The starting design is a nanobody set against a largely helical face of an anti-sigma factor antagonist from Actinomycetes. All structures and binding outcomes here come from computed models of the complex, and none is measured.

Target sequence: MSPLRITSQDAATGPVLSIFGDLDYTTAAQLRERLTTLTLHPGQRLVLDLTGLTFCDSSGITALIAARNHAAAFHADIALAAVPAHTLRVLRMVGLDQIFPLHPDSDAATRP

Starting nanobody: EVQLVESGGGVVQPGGSLRLSCAASGFTLGDYAMYWYRQAAGIERELIATIFLDGVTGYVDSVKGRFTISRDNSENTMYLQMNSLRAEDTGLYYCARLDVDDDPVLYWGQGTLVTVSS

Co-folded model of the target and the binder:
Amino acid sequence: MSPLRITSQDAATGPVLSIFGDLDYTTAAQLRERLTTLTLHPGQRLVLDLTGLTFCDSSGITALIAARNHAAAFHADIALAAVPAHTLRVLRMVGLDQIFPLHPDSDAATRP
Amino acid sequence: EVQLVESGGGVVQPGGSLRLSCAASGFTLGDYAMYWYRQAAGIERELIATIFLDGVTGYVDSVKGRFTISRDNSENTMYLQMNSLRAEDTGLYYCARLDVDDDPVLYWGQGTLVTVSS
Repeated sequence: MSPLRITSQDAATGPVLSIFGDLDYTTAAQLRERLTTLTLHPGQRLVLDLTGLTFCDSSGITALIAARNHAAAFHADIALAAVPAHTLRVLRMVGLDQIFPLHPDSDAATRP
Repeated sequence: EVQLVESGGGVVQPGGSLRLSCAASGFTLGDYAMYWYRQAAGIERELIATIFLDGVTGYVDSVKGRFTISRDNSENTMYLQMNSLRAEDTGLYYCARLDVDDDPVLYWGQGTLVTVSS
């Protein structure tokens, strides 16, 4: 189990959360807690940069859905950047790639 | 053996409502992420809604605000309440269970037909 680490930075489109480590049943609550402290404005885009994500299970996917619901509550969009291959395969298999815009990196995801 | 049986489909006018059921057997529905899909003629099956173990739900934009996914763990049954139906909602509706272990797999029901005739 890798500890989950979340960093944030501002981009022209809105906040970017960079997620490192395992996003699973033991760590998913940390992402949900971080979201409660995050303020978004209408028209912004929350970007989750997954470059550092090493593992993601069903609880991790649930946390990604929670992030989308959080952004929607502020009338903001969401996007995922740099989704690792294993996680991307699961997202596509279930069709969640239809509700998450996917970008190769955060530079692409933060373009207006 | 894992079985999912959809029911509640039918013919309805635009603006109408239907409630679909997904009865599960061979497993405890509340232990898995569960999904609703639909398939219109000539189109690939598309995800429309999901409900996770902790009750978190998700919807595609085309149904958000009109459809509600829910479950009753005591009856081992998942539901899809469909309101404000449109002609483009016509299709075969499937429920599915996802296993995400080392080898992710989806288990499907046989589908229930929804026809929204204008």

Numbering is sequential along each chain, with no antibody scheme. In the binder's CDR2, Phe52 rests on target Ile61, Thr62 and Ile65, while Thr57 and Tyr59 make backbone hydrogen bonds to target Asn69 and Arg68. CDR3 covers target Val90, Met93 and Val94, and binder Tyr35 and Tyr37 also meet Val94. Each variant is made from and compared with the baseline, the best design so far. Substituted residues always belong to the binder.

Val56 to Met changes a CDR2 residue that lies against target Thr62 and Ile65. The predicted consequence is preserved binding, and the baseline stays. Methionine reaches target Arg32 and Ala66 instead, and binder Leu47 loses target Gly95, apparently an even trade.

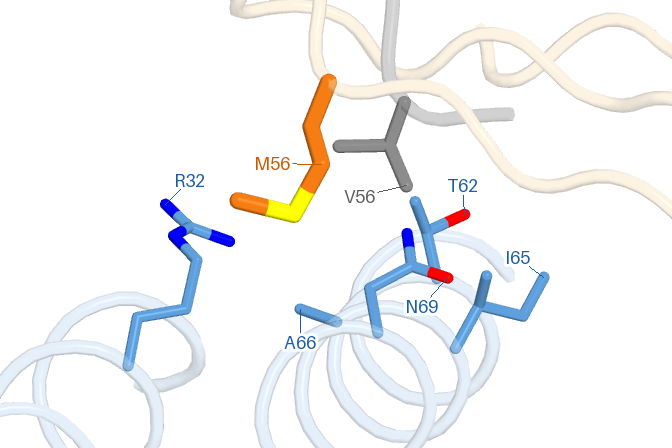
Val56 to Met, with the old side chain gray, the new one orange, and target residues including Arg32, Thr62, Ile65 and Ala66 blue. These views use one predicted model apiece and draw its polar contacts as dashes; the text goes by what most predictions agree on, which may be fewer bonds.

Val56 to Phe puts a ring at the same site by target Thr62 and Ile65. The computed effect on binding is negative, so valine stays. No reliable pose emerges, but a rigid ring may be harder to accommodate than flexible methionine.

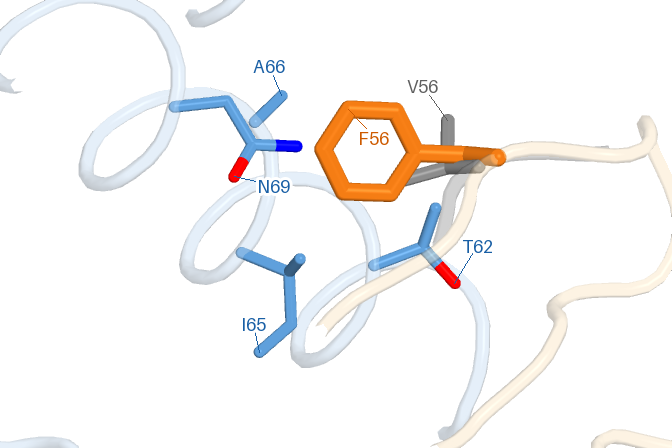
Val56 to Phe, laid onto the baseline pose near target Thr62, Ile65 and Ala66.

Leu53 to Tyr alters a CDR2 residue that grazes target Ser58. Per the model, recognition is probably left intact, and the baseline stands. Tyrosine only brushes target Ser59, seemingly swapping one marginal contact for another.

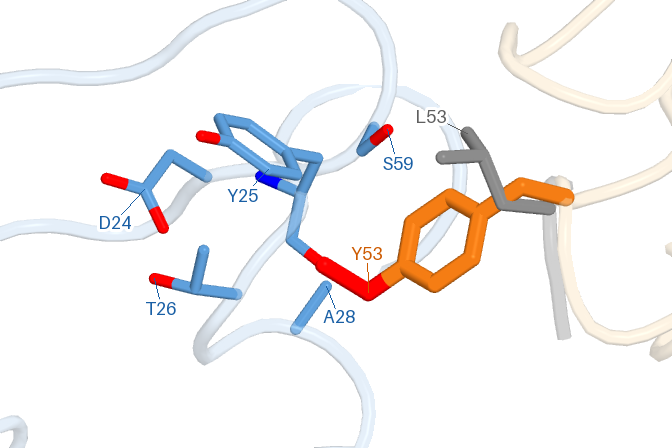
Leu53 to Tyr near target Tyr25 and Ser59, with the old binder laid onto the new pose.

Leu106 to Trp enlarges a CDR3 residue resting on target Met93 and Val94. Carrying it, the binder is unchanged in predicted binding, and the variant is set aside. Tryptophan covers the same pair, and binder Leu98 gains Met93 without evident benefit.

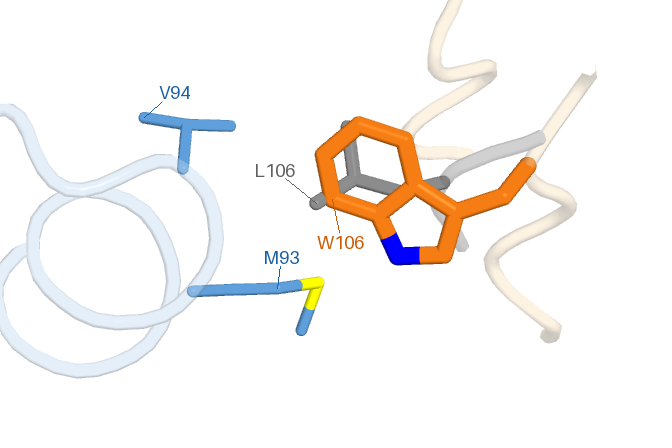
Leu106 to Trp beside target Met93 and Val94.

Leu53 to Ser comes with Pro104 to Val in CDR3. The leucine skims target Ser58, and the proline sits on target Val90 and Met93. In a word, the prediction is worse, and neither is kept. The pose is uncertain. Lost hydrophobic surface or a looser CDR3 could be responsible, but the two cannot be separated.

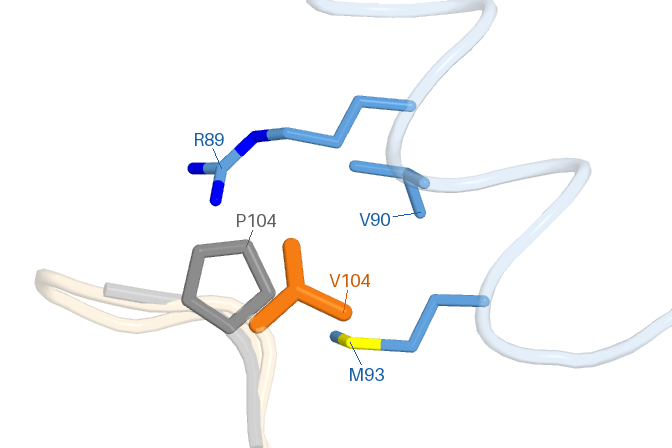
Pro104 to Val, laid onto the baseline pose near target Arg89, Val90 and Met93.

Gly58 to Tyr adds a side chain where CDR2 hardly reaches target Ile65. As modelled, the result is preserved binding, and glycine stays. Tyrosine lies against target Arg68, Leu96 and Ile99, binder Asp101 gains a backbone hydrogen bond to target His86, and binder Leu47 loses target Gly95. These contacts do not explain the lack of gain.

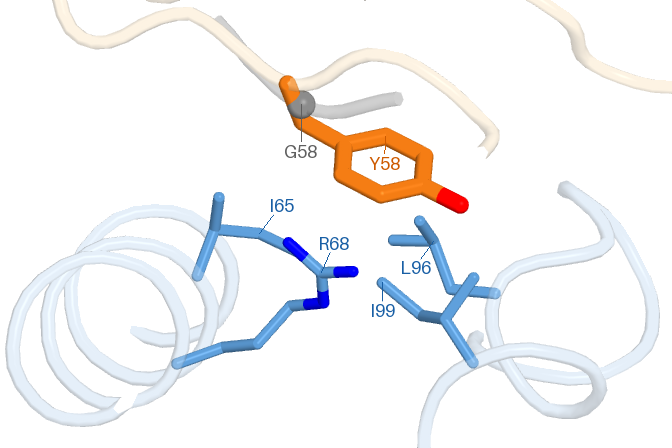
Gly58 to Tyr among target Ile65, Arg68, Leu96 and Ile99.

Thr57 to Gln is paired with Leu106 to Trp. The threonine has a backbone hydrogen bond to target Asn69, and the leucine contacts target Met93 and Val94. The predicted effect is neutral, leaving the baseline as it is. Those contacts all persist, and binder Leu98 again picks up Met93. A backbone bond plausibly depends little on the side chain.

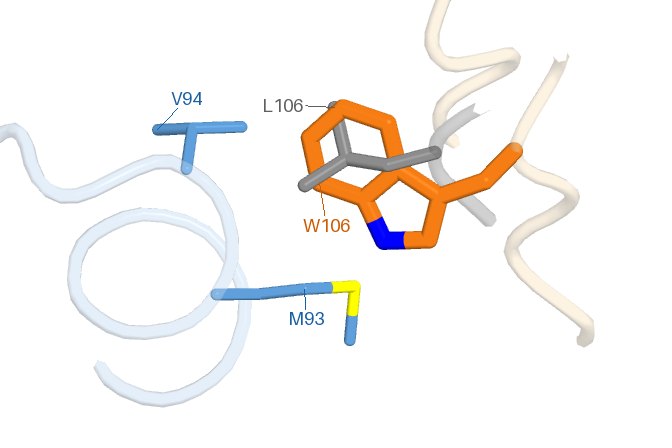
Leu106 to Trp in the paired variant, with target Met93 and Val94.

Asp54 to Ser and Leu106 to Phe replace, respectively, a salt bridge partner of target Arg32 and the leucine on target Met93 and Val94. The model suggests recognition is probably intact, and neither is adopted. Serine just reaches target Thr62, and phenylalanine keeps only Met93. The salt bridge seems dispensable, perhaps because water competes for both charges.

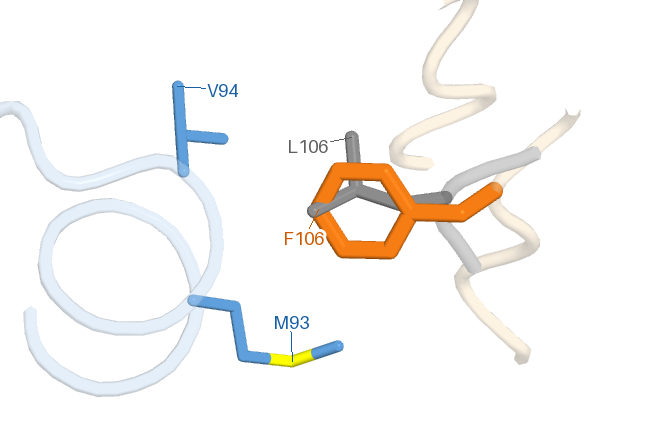
Leu106 to Phe beside target Met93 and Val94.

Leu53 to Phe and Asp54 to Phe change the light contact with target Ser58 and the salt bridge to target Arg32 together. With both, the binder is improved in predicted binding and becomes the baseline. Phe53 settles against target Ser58, Ser59 and Thr62, while Phe54 has no consistent partner in this model. Burial of helix surface by Phe53 is a plausible cause, though neither substitution is tested alone.

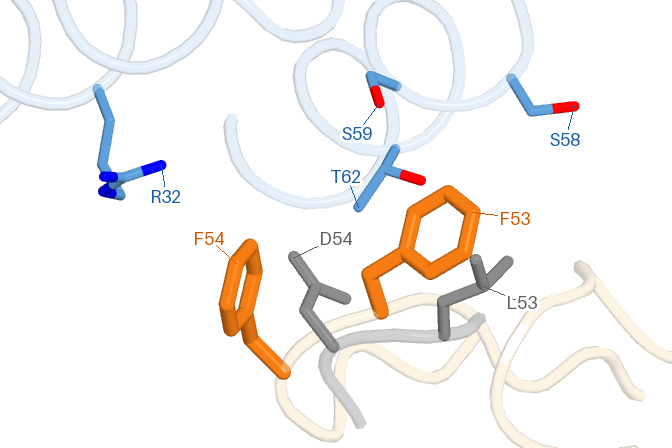
Leu53 to Phe and Asp54 to Phe, with target Arg32, Ser58, Ser59 and Thr62.

Leu106 to Phe is now made alone, at the contact with target Met93 and Val94. The one-word summary of the prediction is neutral, so leucine remains. The ring keeps both partners, and target Val90 passes from binder Pro104 to binder Val100, probably with little net change in burial.

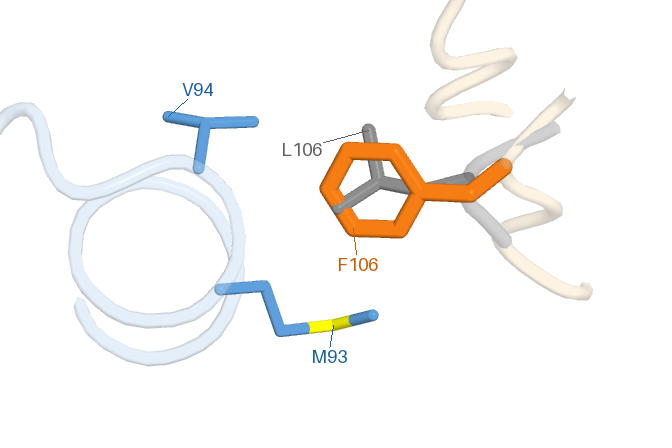
Leu106 to Phe as a single substitution, with target Met93 and Val94.

Val56 to Trp replaces a valine that now touches target Thr62, Ile65 and Ala66. The computed consequence is weakened binding, and the variant is dropped. Tryptophan lies on target Ala66 and Asn69, while binder Phe52 loses target Ile61 and binder Phe53 loses target Ser58. The bulky ring likely unseats its neighbours, consistent with the phenylalanine result here.

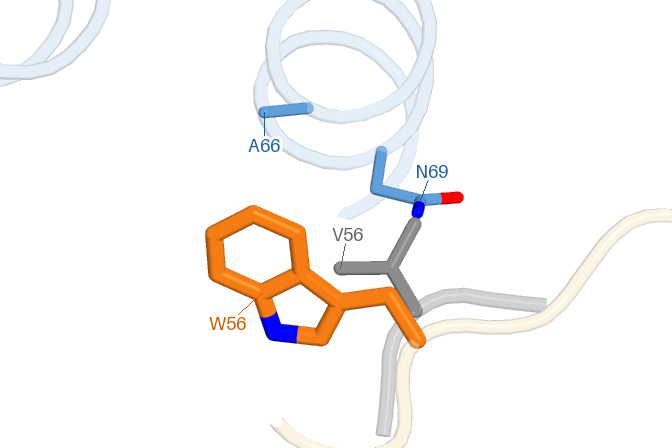
Val56 to Trp near target Ala66 and Asn69, with the old binder laid onto the new pose.

Val56 to Lys is combined with Tyr59 to Asp. The valine contacts target Thr62, Ile65 and Ala66, and the tyrosine has a backbone hydrogen bond to target Arg68. The predicted effect is strongly negative, and both are discarded. There is no dependable pose to inspect. A charge on a mostly nonpolar patch, loss of the tyrosine ring, or both could be the cause.

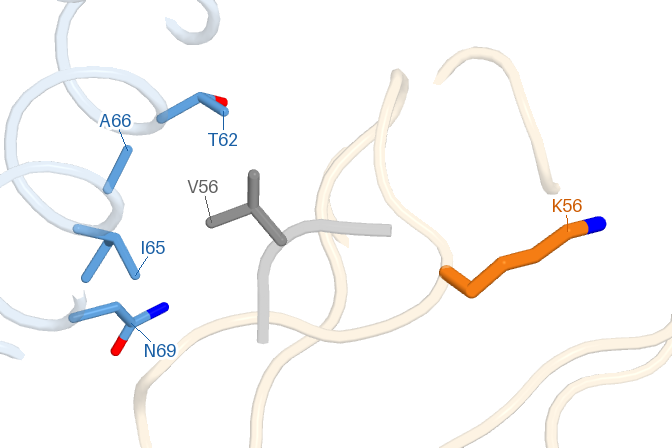
Val56 to Lys, laid onto the baseline pose near target Thr62, Ile65 and Ala66.

Leu106 to Trp, over target Met93 and Val94, is repeated on the baseline containing Phe53 and Phe54. Per the model, it probably enhances recognition, and it is carried forward. Tryptophan keeps both partners. Binder Phe52, Val60 and Leu98 gain target Leu96, Gln98 and Met93, respectively, while binder Tyr37 and Pro104 lose their packing against target Val94 and Val90. Since this substitution is neutral on the starting design, its benefit may depend on how the altered CDR2 seats the binder.

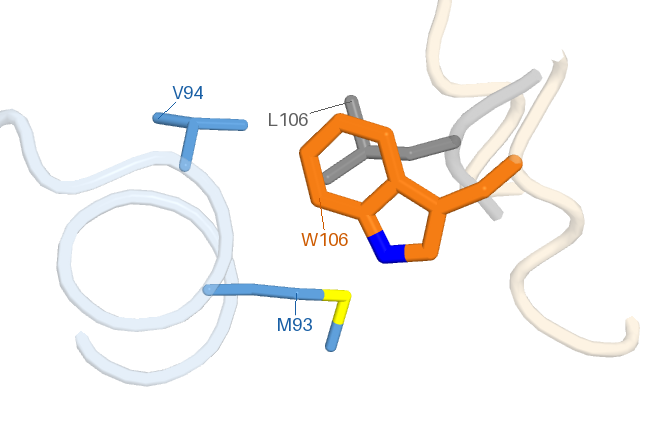
Leu106 to Trp next to target Met93 and Val94.

Gly55 to Asp changes a CDR2 position with no stable target contact. Carrying it, the binder is improved in modelled binding and becomes the baseline. Aspartate has no stable partner either, so contacts do not explain the gain. Reduced loop flexibility is one possibility.

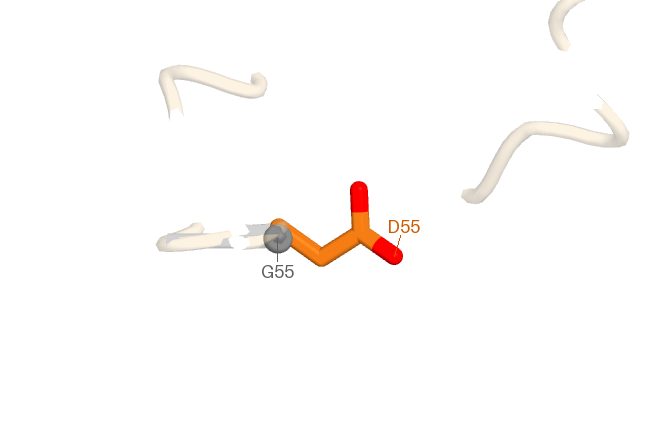
Gly55 to Asp, with no target residue near enough to draw.

Val100 to Pro alters a CDR3 residue lying on target Val90. In a word, the computed outcome is neutral, and valine is retained. Proline keeps that contact, suggesting that either compact nonpolar residue serves.

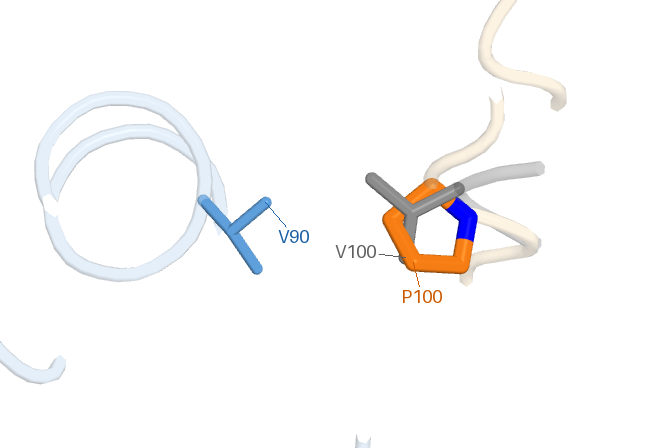
Val100 to Pro beside target Val90.

Thr50 to Ser removes a methyl group from a CDR2 residue that lightly touches target Ile65 and Leu96. The predicted consequence is greatly weakened binding, so threonine stays. Serine brushes only Leu96. Binder Phe52 loses target Leu96, binder Leu98 loses target Val94, and binder Phe54 loses a contact it has by now made with target Arg32, although binder Val60 gains target Ile99. The methyl may brace the surrounding interface.

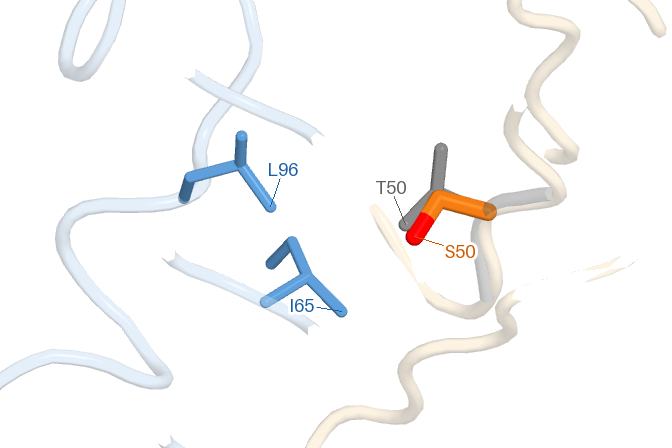
Thr50 to Ser near target Ile65 and Leu96.

Leu98 to Val shortens a CDR3 side chain pressed against target Met93 and Val94. The modelled effect on binding is positive, and the substitution is kept. Valine only grazes Val94, while binder Phe52 gains target Ser58. The smaller residue may let the binder settle differently, but its own contacts do not account for the improvement.

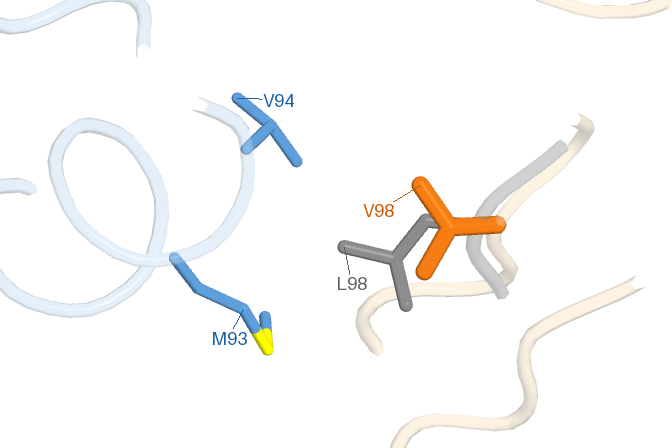
Leu98 to Val beside target Met93 and Val94.

The best design overall carries Leu53 to Phe, Asp54 to Phe, Gly55 to Asp, Leu98 to Val and Leu106 to Trp. It is predicted to bind far better than the start, with a confidently modelled interface.

Final nanobody: EVQLVESGGGVVQPGGSLRLSCAASGFTLGDYAMYWYRQAAGIERELIATIFFFDVTGYVDSVKGRFTISRDNSENTMYLQMNSLRAEDTGLYYCARVDVDDDPVWYWGQGTLVTVSS

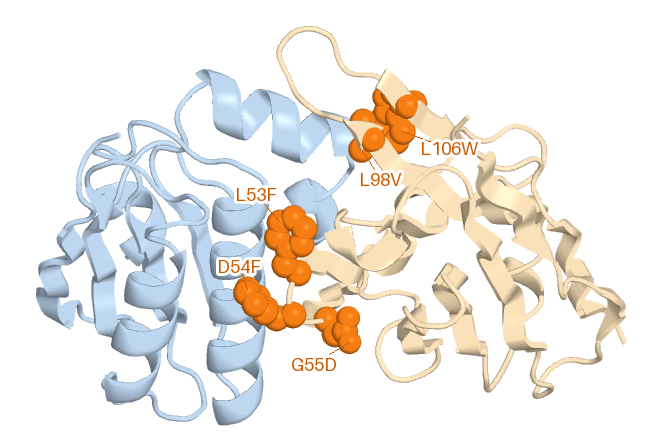
The final complex, with the target pale blue, the binder pale orange, and side chains that differ from the start as orange spheres.

Against this target, the predictions favor nonpolar cover of two helical patches. On the first, from target Ser58 to Ala66, they favor phenylalanines at binder positions 52 and 53, a modest side chain such as valine at 56, and threonine at 50. Binder Phe54, which arrives together with Phe53, ends up against target Arg32, where a salt bridge appears unnecessary. Aspartate is preferred to glycine at 55 despite lacking a steady contact, and binder positions 57 and 59 supply backbone hydrogen bonds to target Asn69 and Arg68.

On the second patch, target Val90, Met93 and Val94, the models favor binder Tyr35 and Tyr37, compact nonpolar residues at 100 and 104, valine over leucine at 98, and tryptophan at 106 once the CDR2 phenylalanines are present. Binder Leu47 covers neighbouring target Gly95 and Leu96. The predictions argue against large rings at 56, serine at 50, and the pairs Lys56 with Asp59 and Ser53 with Val104. Extra contacts alone, as with tyrosine at binder position 58, need not improve predicted binding.